Side-chain edits in a minibinder for ribosomal protein uL18

The target is large ribosomal subunit protein uL18 from the Patescibacteria group.

Target sequence: MLKRYFNSQQRRKVSTRMKIKKHSVLPRLSVFRSNKYMSAQIIDDKKGVTIAGARDKSAETVGTQIATAAIKAGIKKIVFDRGSYQYHGRVKQLADAARKAGLKF

Starting binder sequence: SPVLKALDPDEILRRMQRAFPDEEREGLVRLYKVEVRELDHPDFLILVVTFSIRGGRPRRFFNAMSKKGATNASVADSGVGMIRDILNN

Folding the sequences together gives this model.
Amino acid sequence: MLKRYFNSQQRRKVSTRMKIKKHSVLPRLSVFRSNKYMSAQIIDDKKGVTIAGARDKSAETVGTQIATAAIKAGIKKIVFDRGSYQYHGRVKQLADAARKAGLKF
Amino acid sequence: SPVLKALDPDEILRRMQRAFPDEEREGLVRLYKVEVRELDHPDFLILVVTFSIRGGRPRRFFNAMSKKGATNASVADSGVGMIRDILNN
Repeated sequence: MLKRYFNSQQRRKVSTRMKIKKHSVLPRLSVFRSNKYMSAQIIDDKKGVTIAGARDKSAETVGTQIATAAIKAGIKKIVFDRGSYQYHGRVKQLADAARKAGLKF
Repeated sequence: SPVLKALDPDEILRRMQRAFPDEEREGLVRLYKVEVRELDHPDFLILVVTFSIRGGRPRRFFNAMSKKGATNASVADSGVGMIRDILNN
């Protein structure tokens, strides 16, 4: 069962609340880690869409790529969302590279 | 750029669509269009994918990747991987 089906009611609820706080909500930089690769997404929660993504074996490369794509999309400030991961190792390497490439968080 | 001219968005789209035969049949994923664009960064390109999930409105995402060695197949594989990551989140 896809998470998108489960989230349809949440999208309506979030959309209503976001109209009140539209300008104060920053996009999220969400990370995923597997044995083989790192993946990152920039998510606009008020619209319920993924704006940008990057995927590579190297966490540093993903960080640089996602920052570059975000800046191209007009995004400089984000909230880093490490999910259930600890902030160290490859997750930290990704975040450090994204900051070095120009993202603010 | 020579790399961008060698890439064919329609072929990339067809390759990505072939990776989701069950999902497209069931209406879980539909891929409409891809575009390939250059970034200001000299080493990267961006794959722009227009898609929908479970019959929702079409959405776009920007998937950054390396230009070096990019082919229709490798760009499509990268796009497929990102869509799978989106579906699993």

All structures here are computed, so every effect on binding is a prediction and not a measurement.

Step 1. Editing binder Ala64 to Leu decreases predicted affinity. In the binder's third strand, Ala64 makes a backbone hydrogen bond with target Gly53 and rests its methyl group against target Gln65. The leucine variant has no reliable bound pose, which suggests there is little room for a larger side chain. The template, meaning the best design so far, remains the starting sequence.

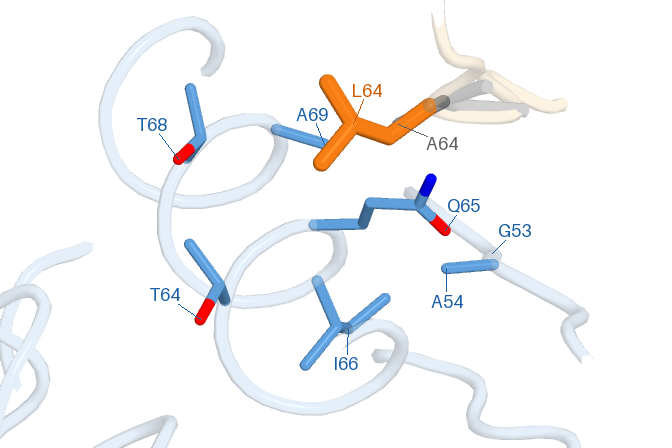
Binder Ala64 to Leu, overlaid on the template pose near target Gly53, Gln65 and Ala69, with the old side chain gray, the new one orange and target residues blue. The close-ups each come from a single predicted structure, whose polar contacts are dashed; only those that persist from model to model count as bonds in the text.

Step 2. Changing Asn89 to Gln at the binder's C terminus leaves the ranking about the same. Asparagine only grazes target Gln41, whereas glutamine, longer by a methylene, forms a hydrogen bond with it. An exposed hydrogen bond may gain little because it replaces bonds to water. The template keeps Asn89.

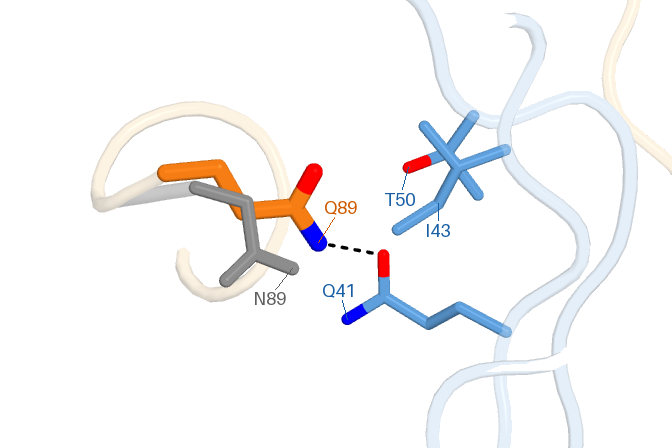
Binder Asn89 to Gln near target Gln41, Ile43 and Thr50, with the old binder overlaid on the new pose.

Step 3. The binder loop edit Glu38 to Trp is predicted to diminish binding. Glu38 makes only glancing contact with target Lys72, and the tryptophan variant cannot be placed on the target with confidence. Losing a negative charge near the lysine may matter, but so slight a contact does not settle the cause. Glu38 stays.

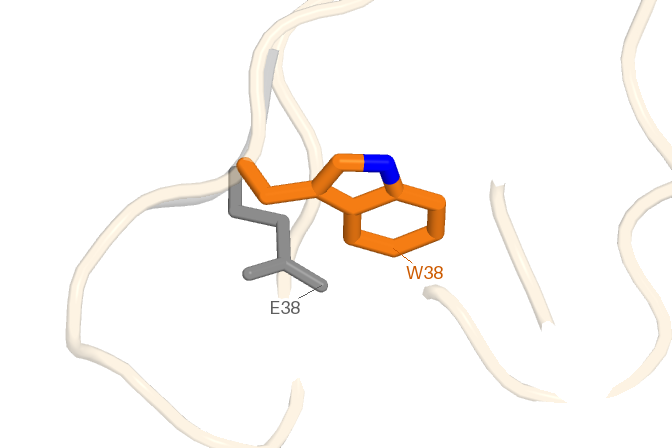
Binder Glu38 to Trp on the template pose, with no target residue close enough to draw.

Step 4. With Phe44 changed to His in its second strand, the binder ranks worse. The phenyl ring lies against Thr64, Gln65 and Thr68 of a target helix, while histidine yields no dependable pose. The smaller, more polar ring probably covers this surface less well, and Phe44 is retained.

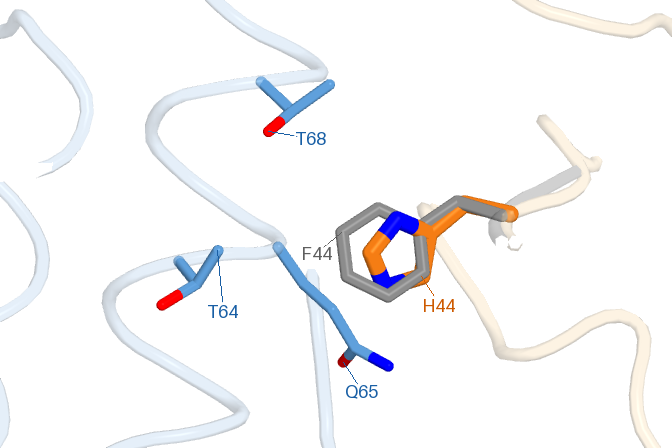
Binder Phe44 to His on the template pose, beside target Thr64, Gln65 and Thr68.

Step 5. Binder Phe62 to Asp, in the third strand, decreases predicted affinity. Phe62 pairs its backbone with target Ile51 and Gly53, and its ring touches target Ala73. The aspartate variant has no convincing placement, plausibly because a carboxylate is costly to bury among nonpolar groups. The edit is dropped.

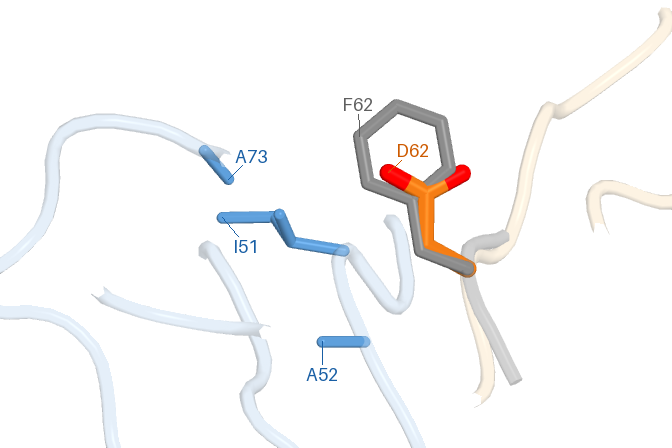
Binder Phe62 to Asp on the template pose, beside target Ile51, Ala52 and Ala73.

Step 6. When binder Ala64 is edited to Asn, the design ranks worse. Alanine's fit against target Gly53 and Gln65 gives way to an uncertain pose. Since polar asparagine and nonpolar leucine both fare poorly, size is a likelier cause than polarity. The template is unchanged.

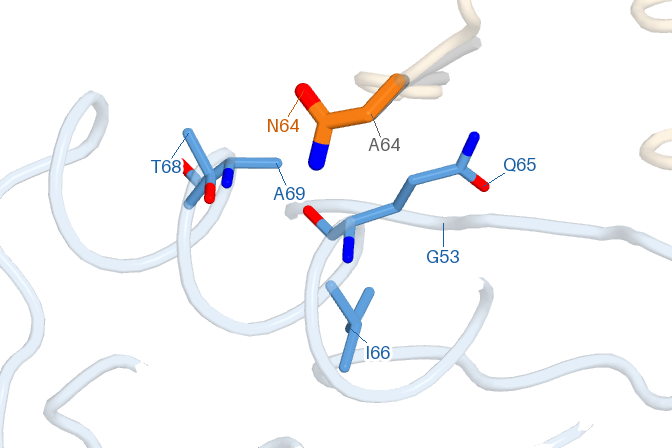
Binder Ala64 to Asn on the template pose, near target Gly53, Gln65 and Ala69.

Step 7. Asn63 to Ile, in the binder's third strand, is predicted to boost binding. Asparagine brushes target Gly53, Ala54 and Arg55, and isoleucine brushes only Gly53, but nearby binder Phe61 gains packing against target Ile51. The benefit may be indirect: beta-branched residues favor an extended backbone and could steady the strand that pairs with the target. Ile63 enters the template.

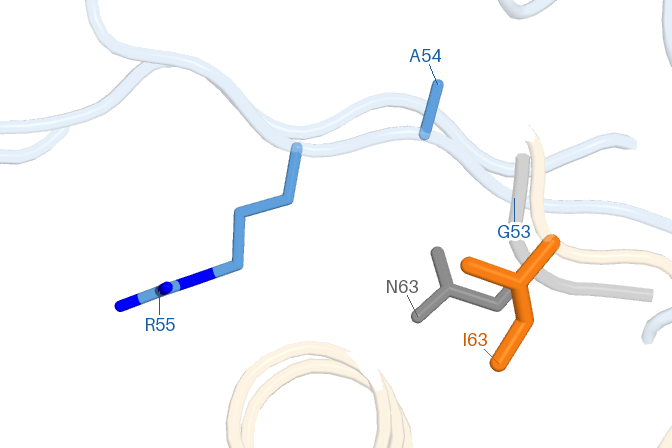
Binder Asn63 to Ile alongside target Gly53, Ala54 and Arg55.

Step 8. On editing binder Asn89 to Leu, predicted affinity decreases. In the current template this terminal residue lightly touches target Phe32, and with leucine the complex is no longer confidently modeled. Glutamine is tolerated here, so the chain end may prefer a polar group even beside an aromatic ring. Asn89 remains.

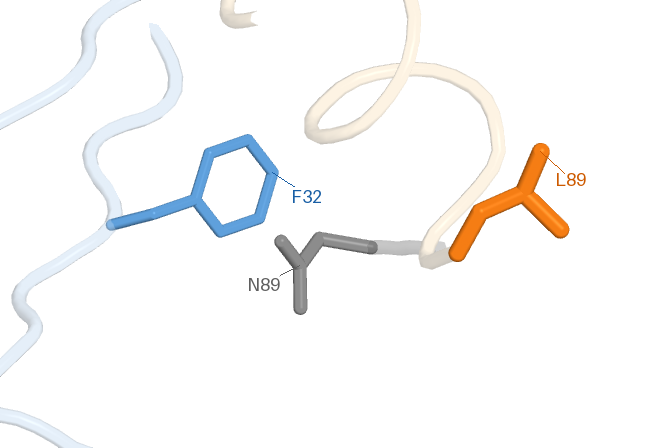
Binder Asn89 to Leu on the template pose, near target Phe32.

Step 9. Asp85 to Gln, in the binder's fourth helix, ranks worse. Aspartate forms a hydrogen bond with target Ser39 and a salt bridge with target Arg55. Neutral glutamine preserves only the hydrogen bond, and binder Met82 trades packing against target Gln41 for Arg55. The lost charge pair is the likely cost, and the template keeps Asp85.

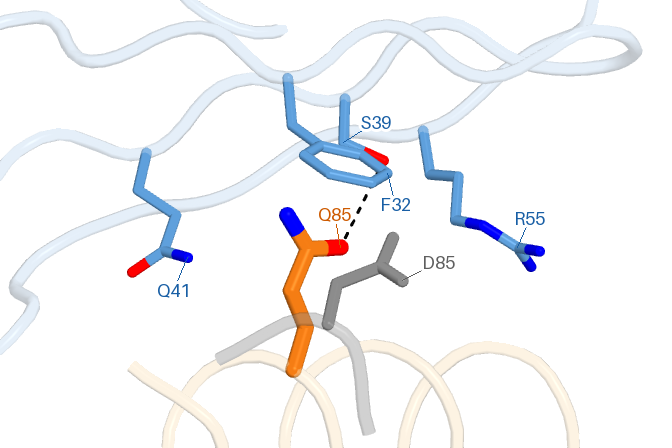
Binder Asp85 to Gln among target Phe32, Ser39, Gln41 and Arg55.

Step 10. Changing binder Phe62 to Leu greatly increases predicted affinity. The backbone hydrogen bonds to target Ile51 and Gly53 persist, while side-chain packing narrows from target Ala52, Lys72 and Ala73 to Lys72 in this model. The contacts alone do not explain so large a gain. Leucine, unlike aspartate, keeps the site nonpolar, and it may fit between the target's strand and helix more easily than a rigid ring. Leu62 is carried forward.

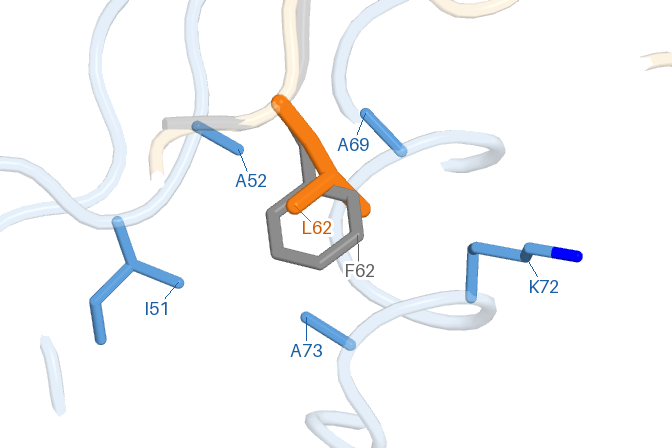
Binder Phe62 to Leu among target Ile51, Ala52, Ala69, Lys72 and Ala73.

Step 11. With Ala64 edited to Pro, the binder ranks far worse and has no trustworthy pose. Alanine bonds through its backbone to target Gly53. Proline lacks an amide hydrogen and restricts the backbone angles, so it probably disrupts strand pairing as well as crowding the site. The edit is discarded.

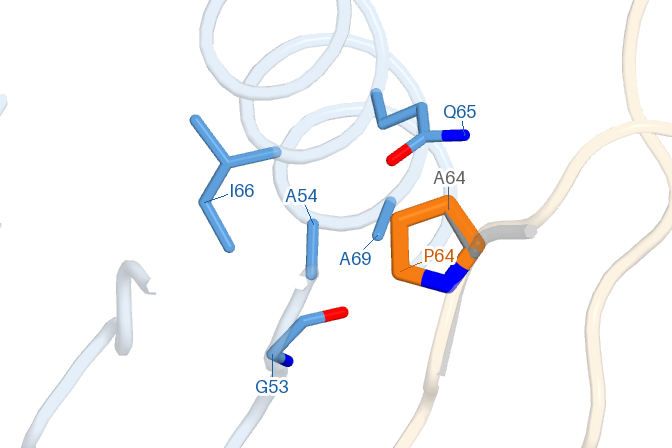
Binder Ala64 to Pro on the template pose, near target Gly53, Ala54 and Gln65.

Step 12. Ile86 to Tyr, in the binder's fourth helix, is predicted to diminish binding sharply. Both residues lie against target Gln41 and Thr50. Tyrosine adds a hydrogen bond to the backbone of target Gly48, and binder Met82 gains contact with target Arg55. These additions do not account for the decline, although accommodating the long ring might strain the helix's fit. Ile86 stays.

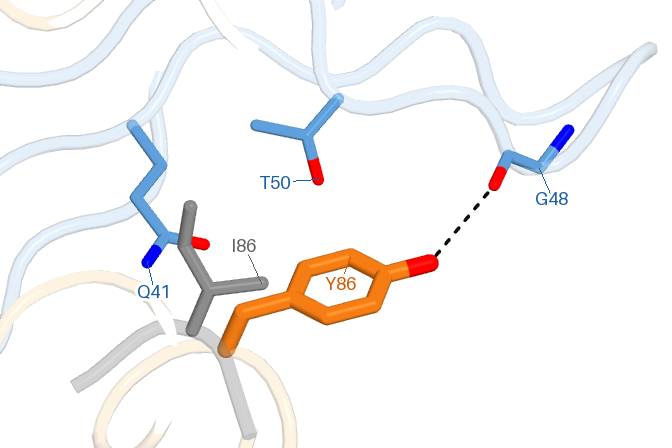
Binder Ile86 to Tyr beside target Gln41, Gly48 and Thr50.

Step 13. Binder Ala64 to Ile brings a large decrease in predicted affinity. Isoleucine keeps alanine's contacts with target Gly53 and Gln65 and also reaches target Ala69, which binder Ile46 no longer touches. Binder Leu62 loses its backbone hydrogen bond to target Ile51, and binder Ile86 parts from target Gln41. A new salt bridge from binder Asp40 to target Lys72 and packing of binder Asp85 against target Phe32 do not compensate. The extra bulk appears to pry the paired strands apart, and the template retains Ala64.

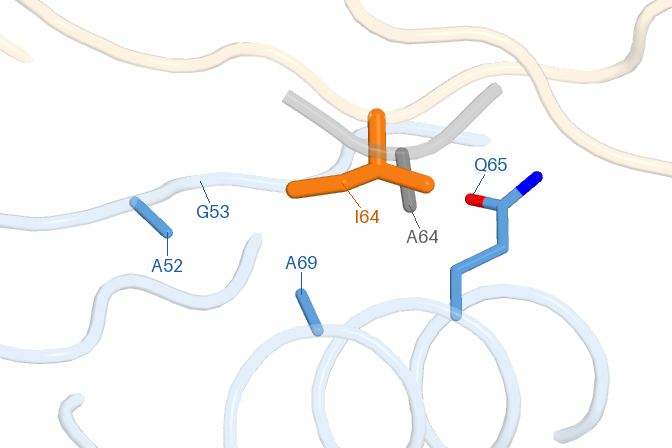
Binder Ala64 to Ile among target Ala52, Gly53, Gln65 and Ala69.

Step 14. The edit of binder Phe44 to Tyr ranks worse. Either ring rests on target Thr64 and Gln65, so the contacts offer no clear reason. Taken with histidine, the result suggests that a polar group on this ring is unwelcome, perhaps because it sheds water without finding a partner. Phe44 is kept.

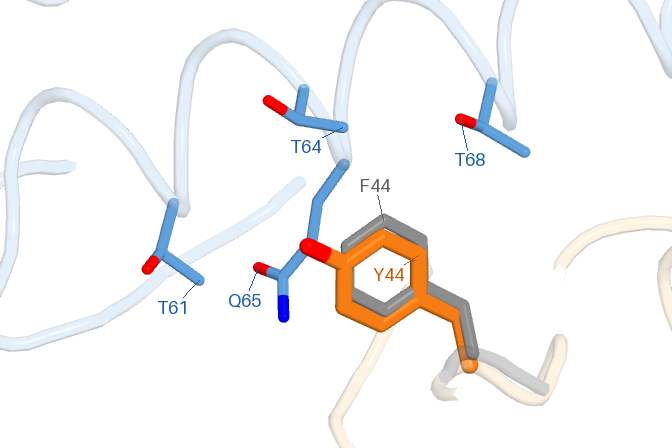
Binder Phe44 to Tyr against target Thr61, Thr64, Gln65 and Thr68.

Step 15. Editing Phe51 to Arg in the binder's second strand increases predicted affinity. Phenylalanine has no consistent contact with the target, and arginine merely skims target Thr50. That is too little to explain the gain, which may instead come from replacing a hydrophobic ring with a polar side chain at the rim of the interface. Arg51 joins the template.

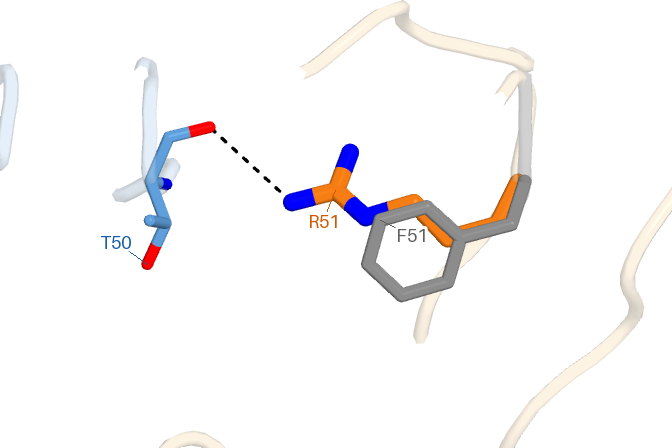
Binder Phe51 to Arg near target Thr50.

Step 16. Leu39 to Ser, in a binder loop, is predicted to boost binding. Leucine leans on target Thr68 and Lys72, whereas serine scarcely reaches Thr68. Target Lys72 now gains a hydrogen bond from the backbone of binder Glu38 and packing from binder Ile46, so the smaller residue may let the lysine settle closer to the binder. Ser39 is adopted.

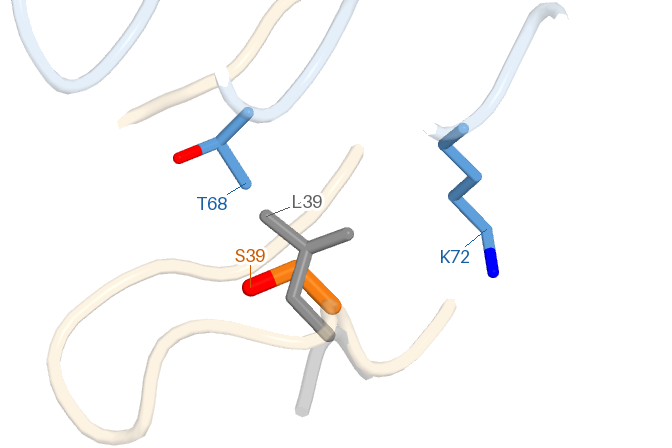
Binder Leu39 to Ser beside target Thr68 and Lys72.

Step 17. After binder Arg51 is changed to Glu, predicted affinity is essentially unchanged. The faint contact with target Thr50 disappears, as does the hydrogen bond between binder Glu38 and target Lys72, so neither seems essential. Opposite charges serve about equally, which suggests that the earlier gain here does not depend on positive charge. The template keeps Arg51.

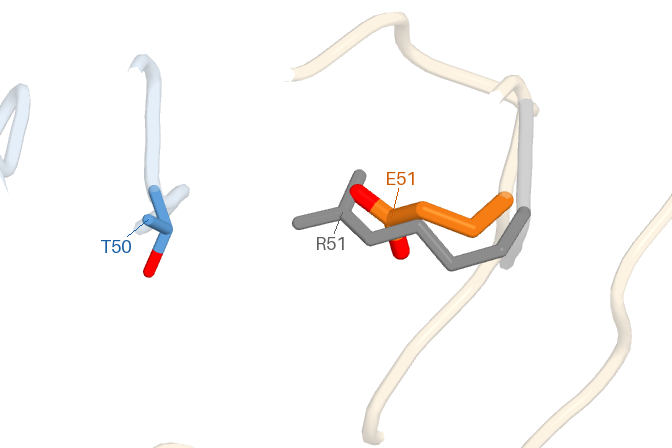
Binder Arg51 to Glu near target Thr50.

The best design is the template from step 16, which combines Leu39 to Ser, Phe51 to Arg, Phe62 to Leu and Asn63 to Ile. It ranks far better than the start, and its interface is predicted with confidence.

Final binder sequence: SPVLKALDPDEILRRMQRAFPDEEREGLVRLYKVEVRESDHPDFLILVVTRSIRGGRPRRFLIAMSKKGATNASVADSGVGMIRDILNN

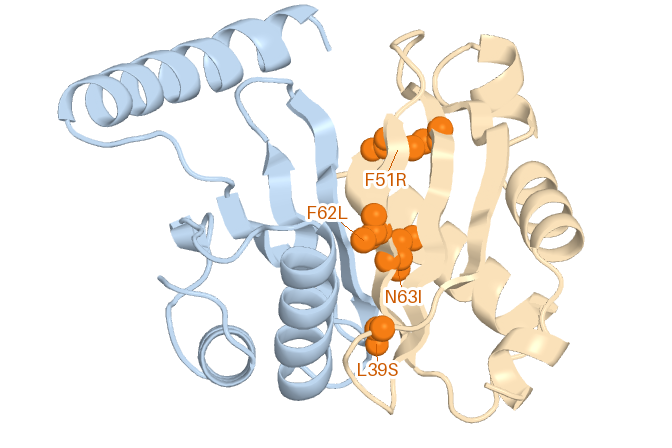
The final complex, with the target pale blue, the binder pale orange and side chains that differ from the start as orange spheres.

For this target, the predictions favor a binder strand whose positions 62 and 64 pair with the backbone of target Ile51 and Gly53, flanked by binder Phe61 against target Thr50 and Ile51. Binder position 62 does best with leucine, ahead of an aromatic ring or an acid, and position 63 prefers isoleucine to asparagine. Position 64 favors small alanine over Leu, Asn, Pro and Ile.

Along the target helix, the models favor phenylalanine over more polar rings at binder position 44, and serine over leucine at 39, with binder Ile46 lying against target Ala69 and Lys72. On the binder helix, they favor an acid at 85 to pair with target Arg55, and isoleucine at 86 against target Thr50. At peripheral binder positions 38, 51 and 89, polar side chains rank above the hydrophobic ones tried. The predictions weigh most heavily against proline or isoleucine at 64 and tyrosine at 86, even where the added bulk makes new contacts.